Interviewer: The target is the exodeoxyribonuclease 7 small subunit.

Target sequence: MEEGMTYEKAYKELEQITTEIENESITVDVLADKVRRASELVEFCREKLRSAELEINKITSQSDSQISAK

Starting antibody Fv, with its heavy (H:) and light (L:) chains each numbered sequentially: VH: EVQLQQSGPGLVKPSQTLSLTCAISGDSISSSSIAWNWIRQSPSRGLEWLGRTLYRDGWINDYAVSVKSRITINPDTSKNQFSLQLNSVTPEDTAVYYCARGGVSDGSSGRVGALDVWGQGTMVTVSS VL: QAVVTQPASVSGSPGQSITISCTGTSSVLFLLSYFSWYQQHPGKAPKLIIYEDSKRPSGISYRFSGSKSGNTASLTISGLQAEDEANYYCSSALQEISFGGGTKVTVL

Backbone model:
């Protein structure tokens, strides 16, 4: 995965890949490359979403604990 | 063998709070990579996920957007239980309520959103 | 997670194979979502039969198989038996869990 990839860029590339595959003008070799790339982007997006949920939950949890300790 | 046993009243008056409890045996409520869920089922809405609680460096709650303003799920580690509170109920909240154990991913290898153990179900009627 | 739809009913004769579809409208959300399938007999809680699109929990017959392609997740029941008559639900999970409307399977 390239350095500097973001969820938004990966999502856009996934949209492009799904459109290209539906076009049916691509060769078998290009299709294999697109499927491989899509799999990498899917894994990246899933990890980004999971990491964002964990970070938000940590911040909320810390605020609640600090409030309770007072 | 993991088992979930539900308890709580089956009749609740409108505007009051629905309260249910799910007791866990054969697993710990703080098990890693596991979340504890509430789901409901009615003829008009089918199966509907309400939310979950899980321990990951502290307690984390995730709630469905549709009920987020009215729902609270509380873990109780000393009793190995978790509860559901749903405030300001209406007859539209009438359903069979289930608790369920589900996986959360620690990568791509988890059982994300897979509800592998279910409680027996509690029919809750919201009526005057 | 992807919002999905299922057919209301599917029927087959004993020994046949049937397939239940679970179809979404958002190609990217569908690709990102994890799919599970549940069997529910009347009066009972749902039972997990497929998770992560195609994986089978311990104790589930290999007559049940799952797949995901394009905008469709599919459950196939081969060697249909009377005991398979039940309601079947797909679920789509990413941030929340979304269930399909369910499919009643009838064994003729």
């Amino acid at each position: 995965m390239e350095e500097g990839m973001t969820y938004e860029k990966a999502y856009k590339e996934l949209e492009q890949i799904t459109t290209e595959i539906e076009n049916e003008s691509i060769t078998v070799d290009v299709l294999a490359d697109k499927v491989r790339r899509a799999s990498e982007l899917v894994e990246f997006c899933r990890e980004k979403l999971r990491s964002a949920e964990l970070e938000i939950n940590k911040i909320t949890s810390q605020s609640d604990s600090q409030i309770s300790a007072k | 063998e993991v088992q979930l046993q539900q308890s709580g009243p089956g009749l609740v008056k409108p505007s009051q709070t629905l309260s249910l409890t799910c007791a866990i045996s054969g697993d710990s409520i703080s098990s890693s990579s596991i979340a504890w869920n509430w789901i409901r089922q009615s003829p008009s809405r089918g199966l509907e996920w309400l939310g979950r609680t899980l321990y990951r460096d502290g307690w984390i709650n995730d709630y469905a957007v549709s009920v987020k303003s009215r729902i609270t799920i509380n873990p109780d580690t000393s009793k190995n239980q978790f509860s559901l509170q749903l405030n300001s109920v209406t007859p539209e909240d009438t359903a069979v309520y289930y608790c369920a154990r589900g996986g959360v991913s620690d990568g791509s290898s988890g059982r994300v959103g897979a509800l592998d153990v279910w409680g027996q179900g509690t029919m809750v009627t919201v009526s005057s | 997670q992807a919002v999905v739809t299922q057919p209301a009913s599917v029927s087959g004769s004993p020994g046949q194979s049937i397939t239940i579809s679970c179809t979404g409208t958002s190609s990217v959300l569908f690709l990102l979502s994890y799919f599970s399938w549940y069997q529910q007999h009347p009066g009972k809680a749902p039972k997990l039969i497929i998770y992560e699109d195609s994986k089978r929990p311990s104790g589930i017959s290999y007559r049940f198989s799952g797949s995901k392609s394009g905008n469709t997740a599919s459950l196939t029941i081969s060697g249909l038996q009377a005991e398979d008559e039940a309601n079947y639900y797909c679920s789509s999970a990413l941030q929340e869990i979304s269930f399909g409307g369910g499919t009643k399977v009838t064994v003729l």

Designer: All structures and effects on binding here are computed, not measured.

Interviewer: Weaker or stronger: the binder with tyrosine in place of L:Leu29?

Designer: Weaker, as predicted. Both side chains only graze the target's Tyr11, so the contacts don't explain the drop. The starting design remains the running best.

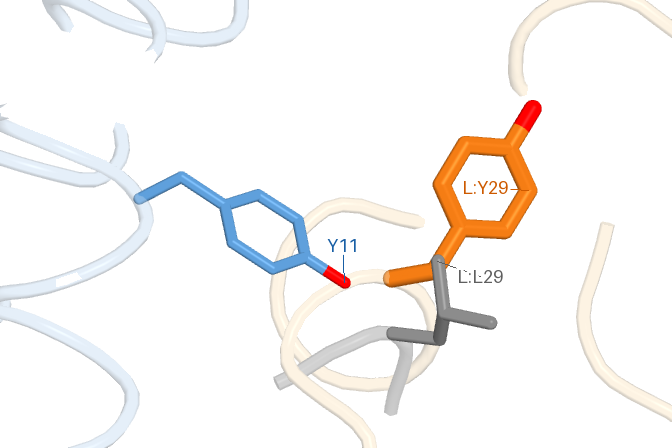
Tyrosine in place of L:Leu29 near the target's Tyr11, with the old side chain gray, the new one orange and target residues blue. Here and below, any dashes link polar atoms that lie close in one sampled model; a bond that most other predictions lack is treated as absent in the text.

Interviewer: Would glutamine in place of H:Gly58, tyrosine in place of H:Asn61 and methionine in place of L:Leu31 help or hurt?

Designer: They are predicted to help, and this variant becomes the running best. In CDR-L1, the flexible methionine settles against the target's Leu14 and Thr18, which leucine only brushed, and makes a backbone hydrogen bond with its Arg46. In CDR-H2, H:Tyr61 gains a backbone hydrogen bond with the target's Asn57, while H:Gln58 makes only light contact. Elsewhere, H:Asp62 and L:Gln95 gain hydrogen bonds to the target's Asn57 and Glu53 respectively, though H:Arg56 leaves its Leu54. No single mutation can take the credit.

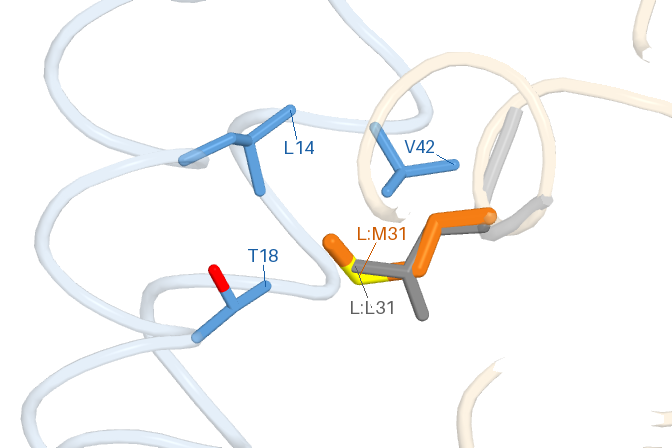
Methionine in place of L:Leu31, with the target's Leu14, Thr18 and Val42.

Interviewer: How does a variant with alanine in place of L:Val28 and leucine in place of L:Gln95 fare against the running best?

Designer: It fares far worse in the prediction, and the pose shifts. Alanine meets the same target residues as valine, Tyr11, Leu14 and Glu15, but offers less nonpolar surface. In CDR-L3, leucine cannot keep glutamine's hydrogen bond to the target's Glu53 and lies against its Leu49 instead. Either change could be responsible.

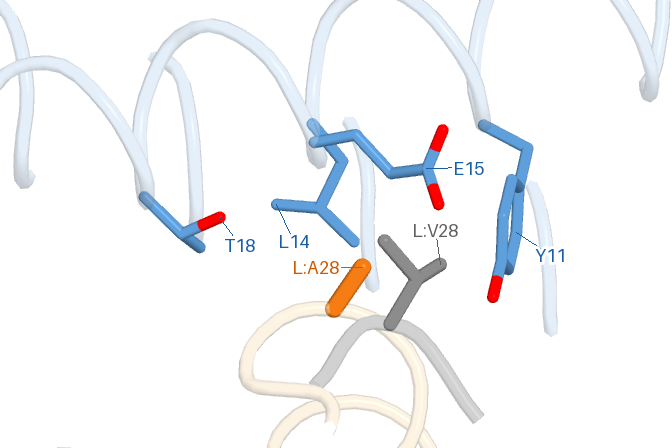
Alanine in place of L:Val28, with the target's Tyr11, Leu14, Glu15 and Thr18.

Interviewer: Would leucine in place of L:Gln95 alone make the binder better?

Designer: Probably not; predicted binding looks worse. Leucine makes no lasting contact, and the target's Glu53, deprived of glutamine's amide, gains a salt bridge with H:Arg52 but also sits near the negative H:Asp62. The drop is smaller than with both mutations, suggesting that shrinking L:Val28 carried its own cost.

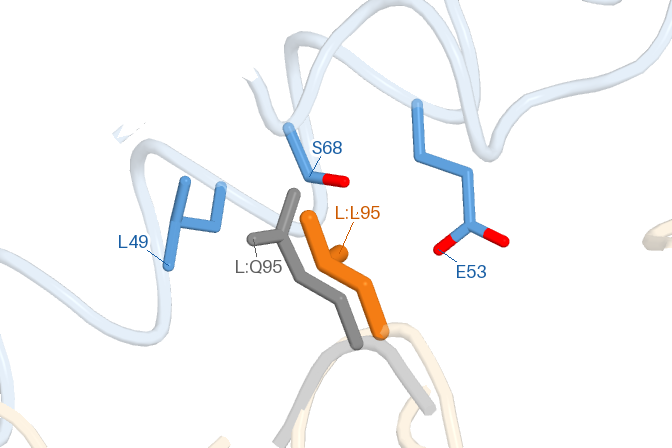
Leucine in place of L:Gln95, with the target's Leu49, Glu53 and Ser68.

Interviewer: Weaker or stronger with proline in place of H:Trp59?

Designer: Neither, by the prediction, so tryptophan stays. Backbone hydrogen bonds are lost between this CDR-H2 position and the target's Ser61, and between L:Met31 and its Arg46, while one appears between H:Ser105 and its Arg50. The large ring seems to contribute little.

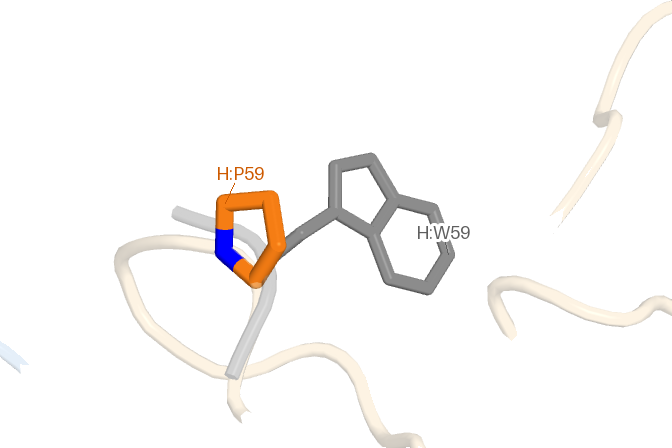
Proline in place of H:Trp59, with no target residue close enough to be drawn.

Interviewer: Would glutamine in place of H:Tyr61, leucine in place of L:Met31 and histidine in place of L:Tyr34 help or hurt?

Designer: They are expected to hurt. Glutamine loses the backbone hydrogen bond with the target's Asn57, and leucine gives up the packing on its Leu14 and Thr18. Histidine rests against the target's Arg46 as tyrosine did. Two earlier gains disappear together, which plausibly explains the drop without showing which matters more.

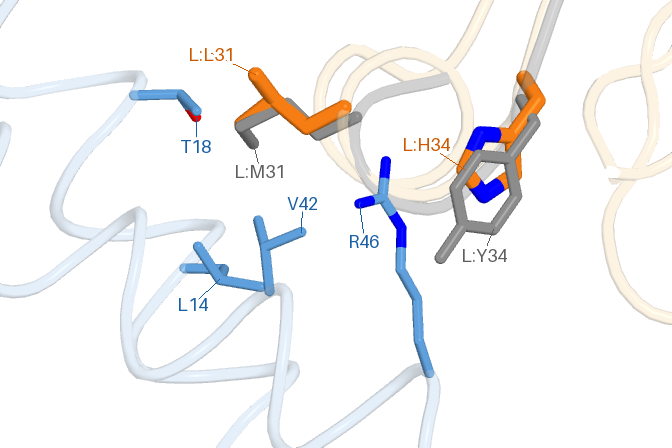
Leucine in place of L:Met31 and histidine in place of L:Tyr34, with the target's Leu14, Thr18, Val42 and Arg46.

Interviewer: How does the binder fare with tyrosine in place of L:Val28, asparagine in place of L:Leu94 and tyrosine in place of L:Gln95?

Designer: Far worse, and no reliable binding position is predicted. A bulky ring may not fit where valine nestled against the target's Tyr11, Leu14 and Glu15. Polar asparagine is a poor match for its Leu49, and the amide that bonded to its Glu53 is gone. These remain inferences, with no new contacts to inspect.

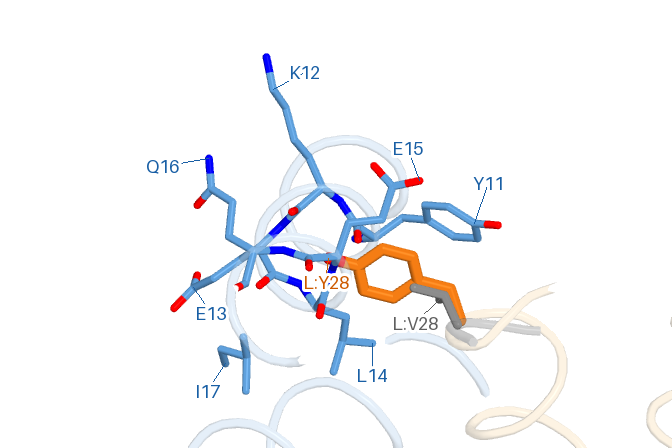
Tyrosine in place of L:Val28, laid onto the earlier design's pose, with the target's Tyr11 through Ile17.

Interviewer: Would arginine in place of L:Ser27 make the binder better?

Designer: Probably, yes; predicted binding improves, and this is the new running best. Serine lay against the target's Thr18. With a shift in pose, arginine keeps that contact and reaches Glu22, one helical turn further along the target, to form a salt bridge. That pairing of opposite charges is the likely gain.

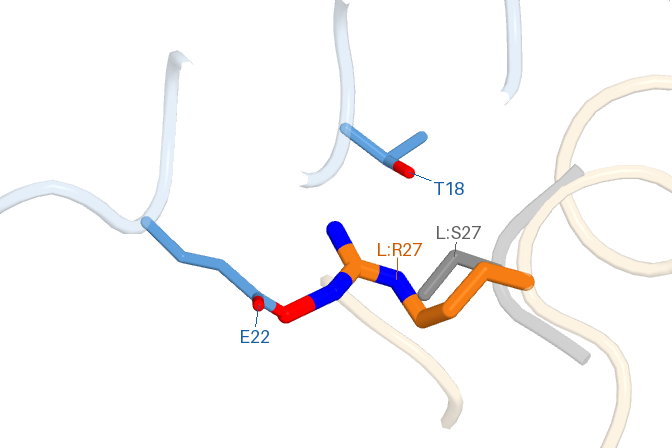
Arginine in place of L:Ser27, with the target's Thr18 and Glu22.

Interviewer: Weaker or stronger with methionine in place of H:Arg56, tyrosine in place of H:Gly107 and phenylalanine in place of L:Gln95?

Designer: Much weaker in the prediction, with a shifted pose. Methionine trades a like-charge encounter with the target's Arg50 for packing on its Leu54, and the CDR-H3 tyrosine only skims that Arg50. Phenylalanine leans on the target's Leu49 but forfeits glutamine's hydrogen bonds to its Glu53 and to the backbone of its Ile67 and Ala69. H:Tyr61 also loses its bond with the target's Asn57. The lost glutamine is a suspect, though it isn't isolated here.

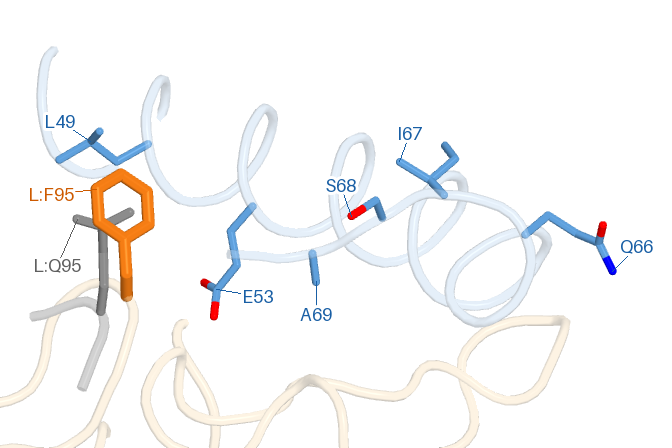
Phenylalanine in place of L:Gln95, with the target's Leu49, Glu53 and Gln66 through Ala69.

Interviewer: Would leucine in place of H:Arg56 and glutamine in place of L:Tyr34 help or hurt?

Designer: The prediction is that they help, and both join the running best. Leucine removes a positive charge beside the target's Arg50 and makes a hydrophobic contact with its Leu54. Glutamine largely lets go of the target's Arg46, which tyrosine both pressed against and hydrogen-bonded. The contacts point toward the leucine, but neither mutation appears alone.

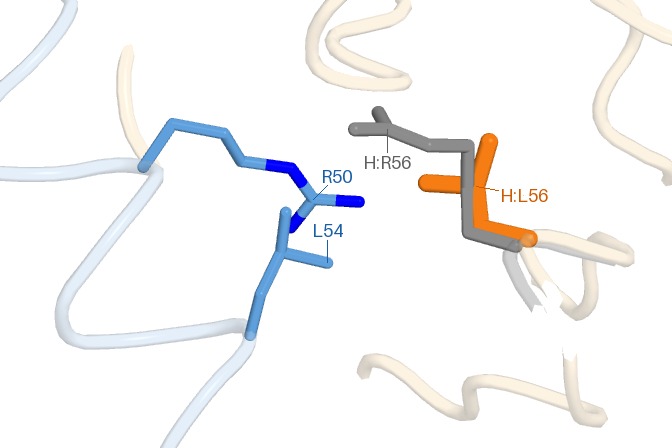
Leucine in place of H:Arg56, with the target's Arg50 and Leu54.

Interviewer: How does asparagine in place of L:Gln95 compare with the running best?

Designer: It is predicted to fare far worse. Glutamine lay against the target's Leu49 and Glu53 and hydrogen-bonded the latter. Asparagine has the same amide on a side chain one carbon shorter, and hardly reaches either. H:Asp62 again ends up near that glutamate. Reach evidently matters along with polarity.

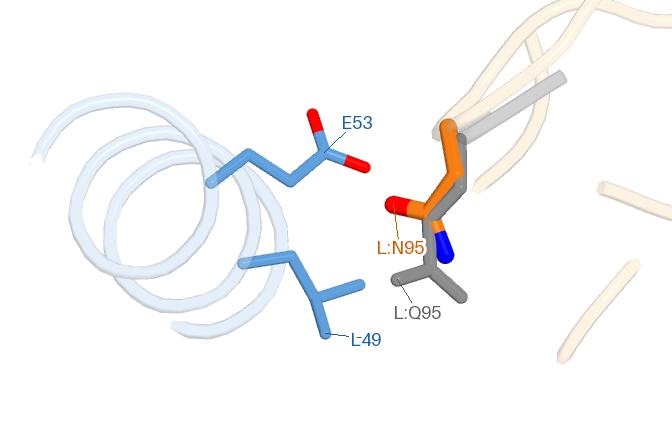
Asparagine in place of L:Gln95, with the target's Leu49 and Glu53.

Interviewer: Would isoleucine in place of H:Arg111 make the binder better?

Designer: Probably not; predicted binding looks unchanged, so arginine stays. This CDR-H3 arginine hydrogen-bonds the backbone of the target's Arg46 but also brings two positive charges together. Isoleucine replaces both effects with packing, while H:Ser108 and H:Ser109 gain hydrogen bonds with the target's Glu43. Gains and losses appear to cancel.

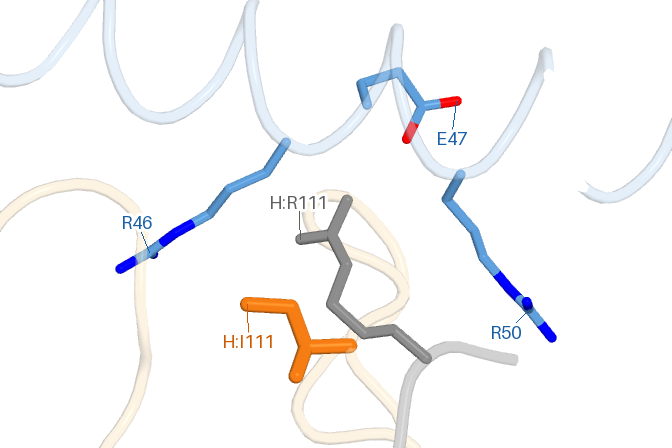
Isoleucine in place of H:Arg111, with the target's Arg46, Glu47 and Arg50.

Interviewer: Weaker or stronger with valine in place of L:Leu32 and alanine in place of L:Leu94?

Designer: Much weaker, as modelled, with no dependable pose. L:Leu32 sat against the target's Tyr11, Val42 and Cys45, and L:Leu94 covered its Leu49. Both replacements are nonpolar but smaller, so they probably leave this hydrophobic surface underfilled. Their separate costs are unknown.

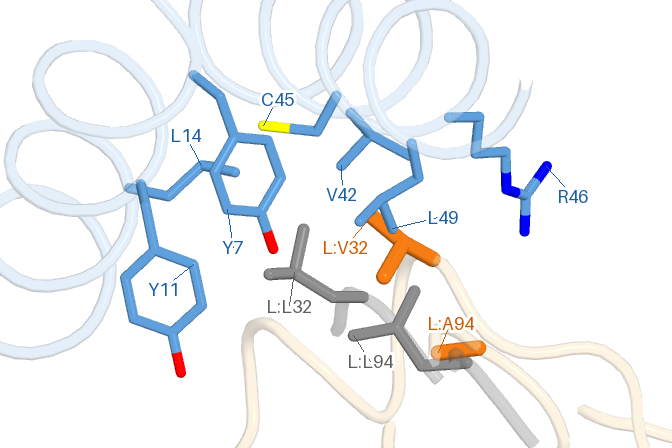
Valine in place of L:Leu32 and alanine in place of L:Leu94, with target residues including Tyr11, Val42, Cys45 and Leu49.

Interviewer: Would valine in place of H:Ser109 and arginine in place of L:Gln95 help or hurt?

Designer: They are predicted to hurt badly, and the binder adopts a different pose. Valine exchanges serine's backbone hydrogen bond with the target's Arg50 for packing on its Arg50 and Leu54. Arginine might seem suited to the target's Glu53, but ends up along its Tyr11, Leu14 and Thr18, with a salt bridge to its Glu15. Attractive contacts in a new pose need not repay those abandoned.

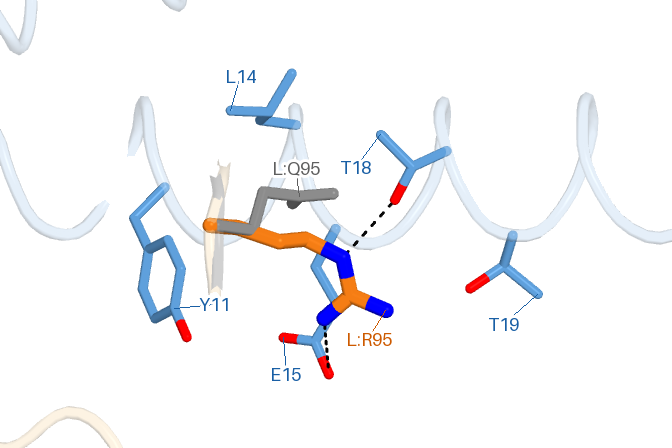
Arginine in place of L:Gln95, with the old binder laid onto the new pose and the target's Tyr11, Leu14, Glu15, Thr18 and Thr19.

Interviewer: How does arginine in place of L:Ser26 fare against the running best?

Designer: Far worse, according to the prediction. Serine only brushed the target's Tyr11, whereas arginine lies against its Glu22, and L:Arg27 loses its own packing there. The pose shifts, parting H:Leu56 from the target's Leu54 and breaking the hydrogen bond from H:Asp62 to its Asn57. The neighboring arginines may be competing for one glutamate.

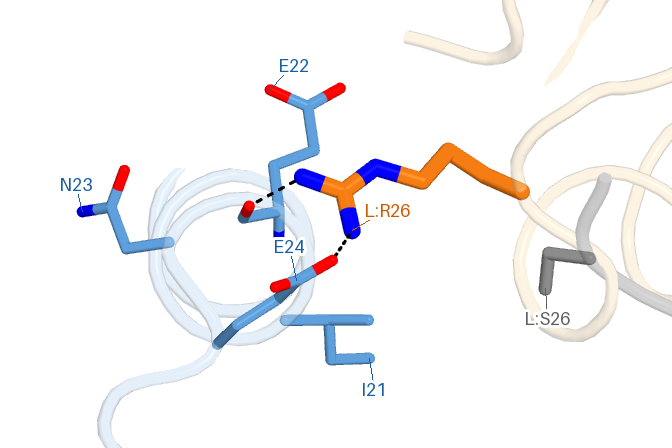
Arginine in place of L:Ser26, with the old binder laid onto the new pose and the target's Ile21 through Glu24.

Interviewer: Would valine in place of H:Ile60, threonine in place of L:Val28 and aspartate in place of L:Ser33 make the binder better?

Designer: Probably not; predicted binding looks far worse. Valine keeps isoleucine's contact with the target's Asn57 but loses its Leu54. Threonine retains the old neighbors while bringing a hydroxyl beside the target's Tyr11 and Leu14. Aspartate gains a backbone hydrogen bond with the target's Arg46, but no salt bridge. L:Gln95, though unchanged, loses its hold on the target's Leu49 and Glu53. The blame can't be assigned to one mutation.

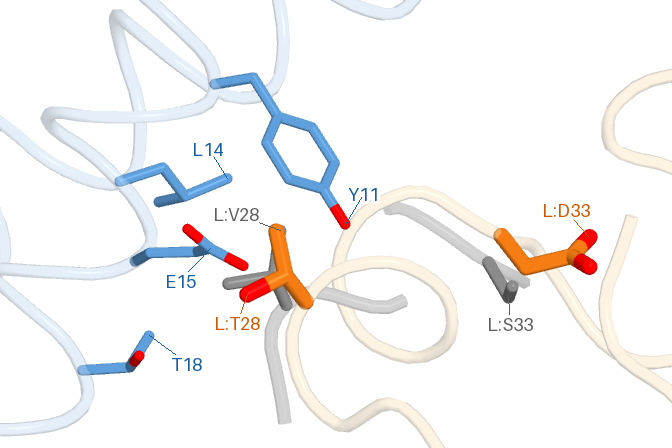
Threonine in place of L:Val28 and aspartate in place of L:Ser33, with the target's Tyr11, Leu14, Glu15 and Thr18.

Interviewer: Which design is best overall?

Designer: The one carrying H:Leu56, H:Gln58, H:Tyr61, L:Arg27, L:Met31 and L:Gln34. It is predicted to bind far better than the start, with a confidently modelled interface.

Final sequence: VH: EVQLQQSGPGLVKPSQTLSLTCAISGDSISSSSIAWNWIRQSPSRGLEWLGRTLYLDQWIYDYAVSVKSRITINPDTSKNQFSLQLNSVTPEDTAVYYCARGGVSDGSSGRVGALDVWGQGTMVTVSS VL: QAVVTQPASVSGSPGQSITISCTGTSRVLFMLSQFSWYQQHPGKAPKLIIYEDSKRPSGISYRFSGSKSGNTASLTISGLQAEDEANYYCSSALQEISFGGGTKVTVL

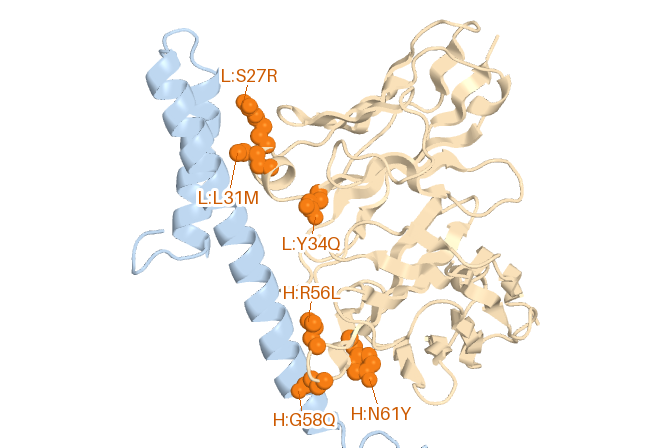
The final complex, with the target pale blue, the binder pale orange and side chains that differ from the start as orange spheres.

Interviewer: What does this target want from a binder?

Designer: The predictions favor well-fitted nonpolar side chains on its helices: L:Val28, L:Met31 and L:Leu32 over the target's Tyr11, Leu14, Val42 and Cys45, L:Leu94 on its Leu49, and H:Leu56 and H:Ile60 on its Leu54. Much of that evidence comes from combined mutations.

They also favor precisely placed polar partners. L:Gln95 has the length and the amide to engage the target's Glu53, and every variant replacing it fares worse. L:Arg27 supplies a positive charge for the target's Glu22, while H:Tyr61 and H:Asp62 hydrogen-bond its Asn57. H:Trp59 and H:Arg111 each tolerate the one substitution tried.

The predictions argue against shrinking the nonpolar side chains or making them polar, against tyrosine in place of L:Leu29, and against a second arginine at L:26. Above all, they favor keeping glutamine at L:95.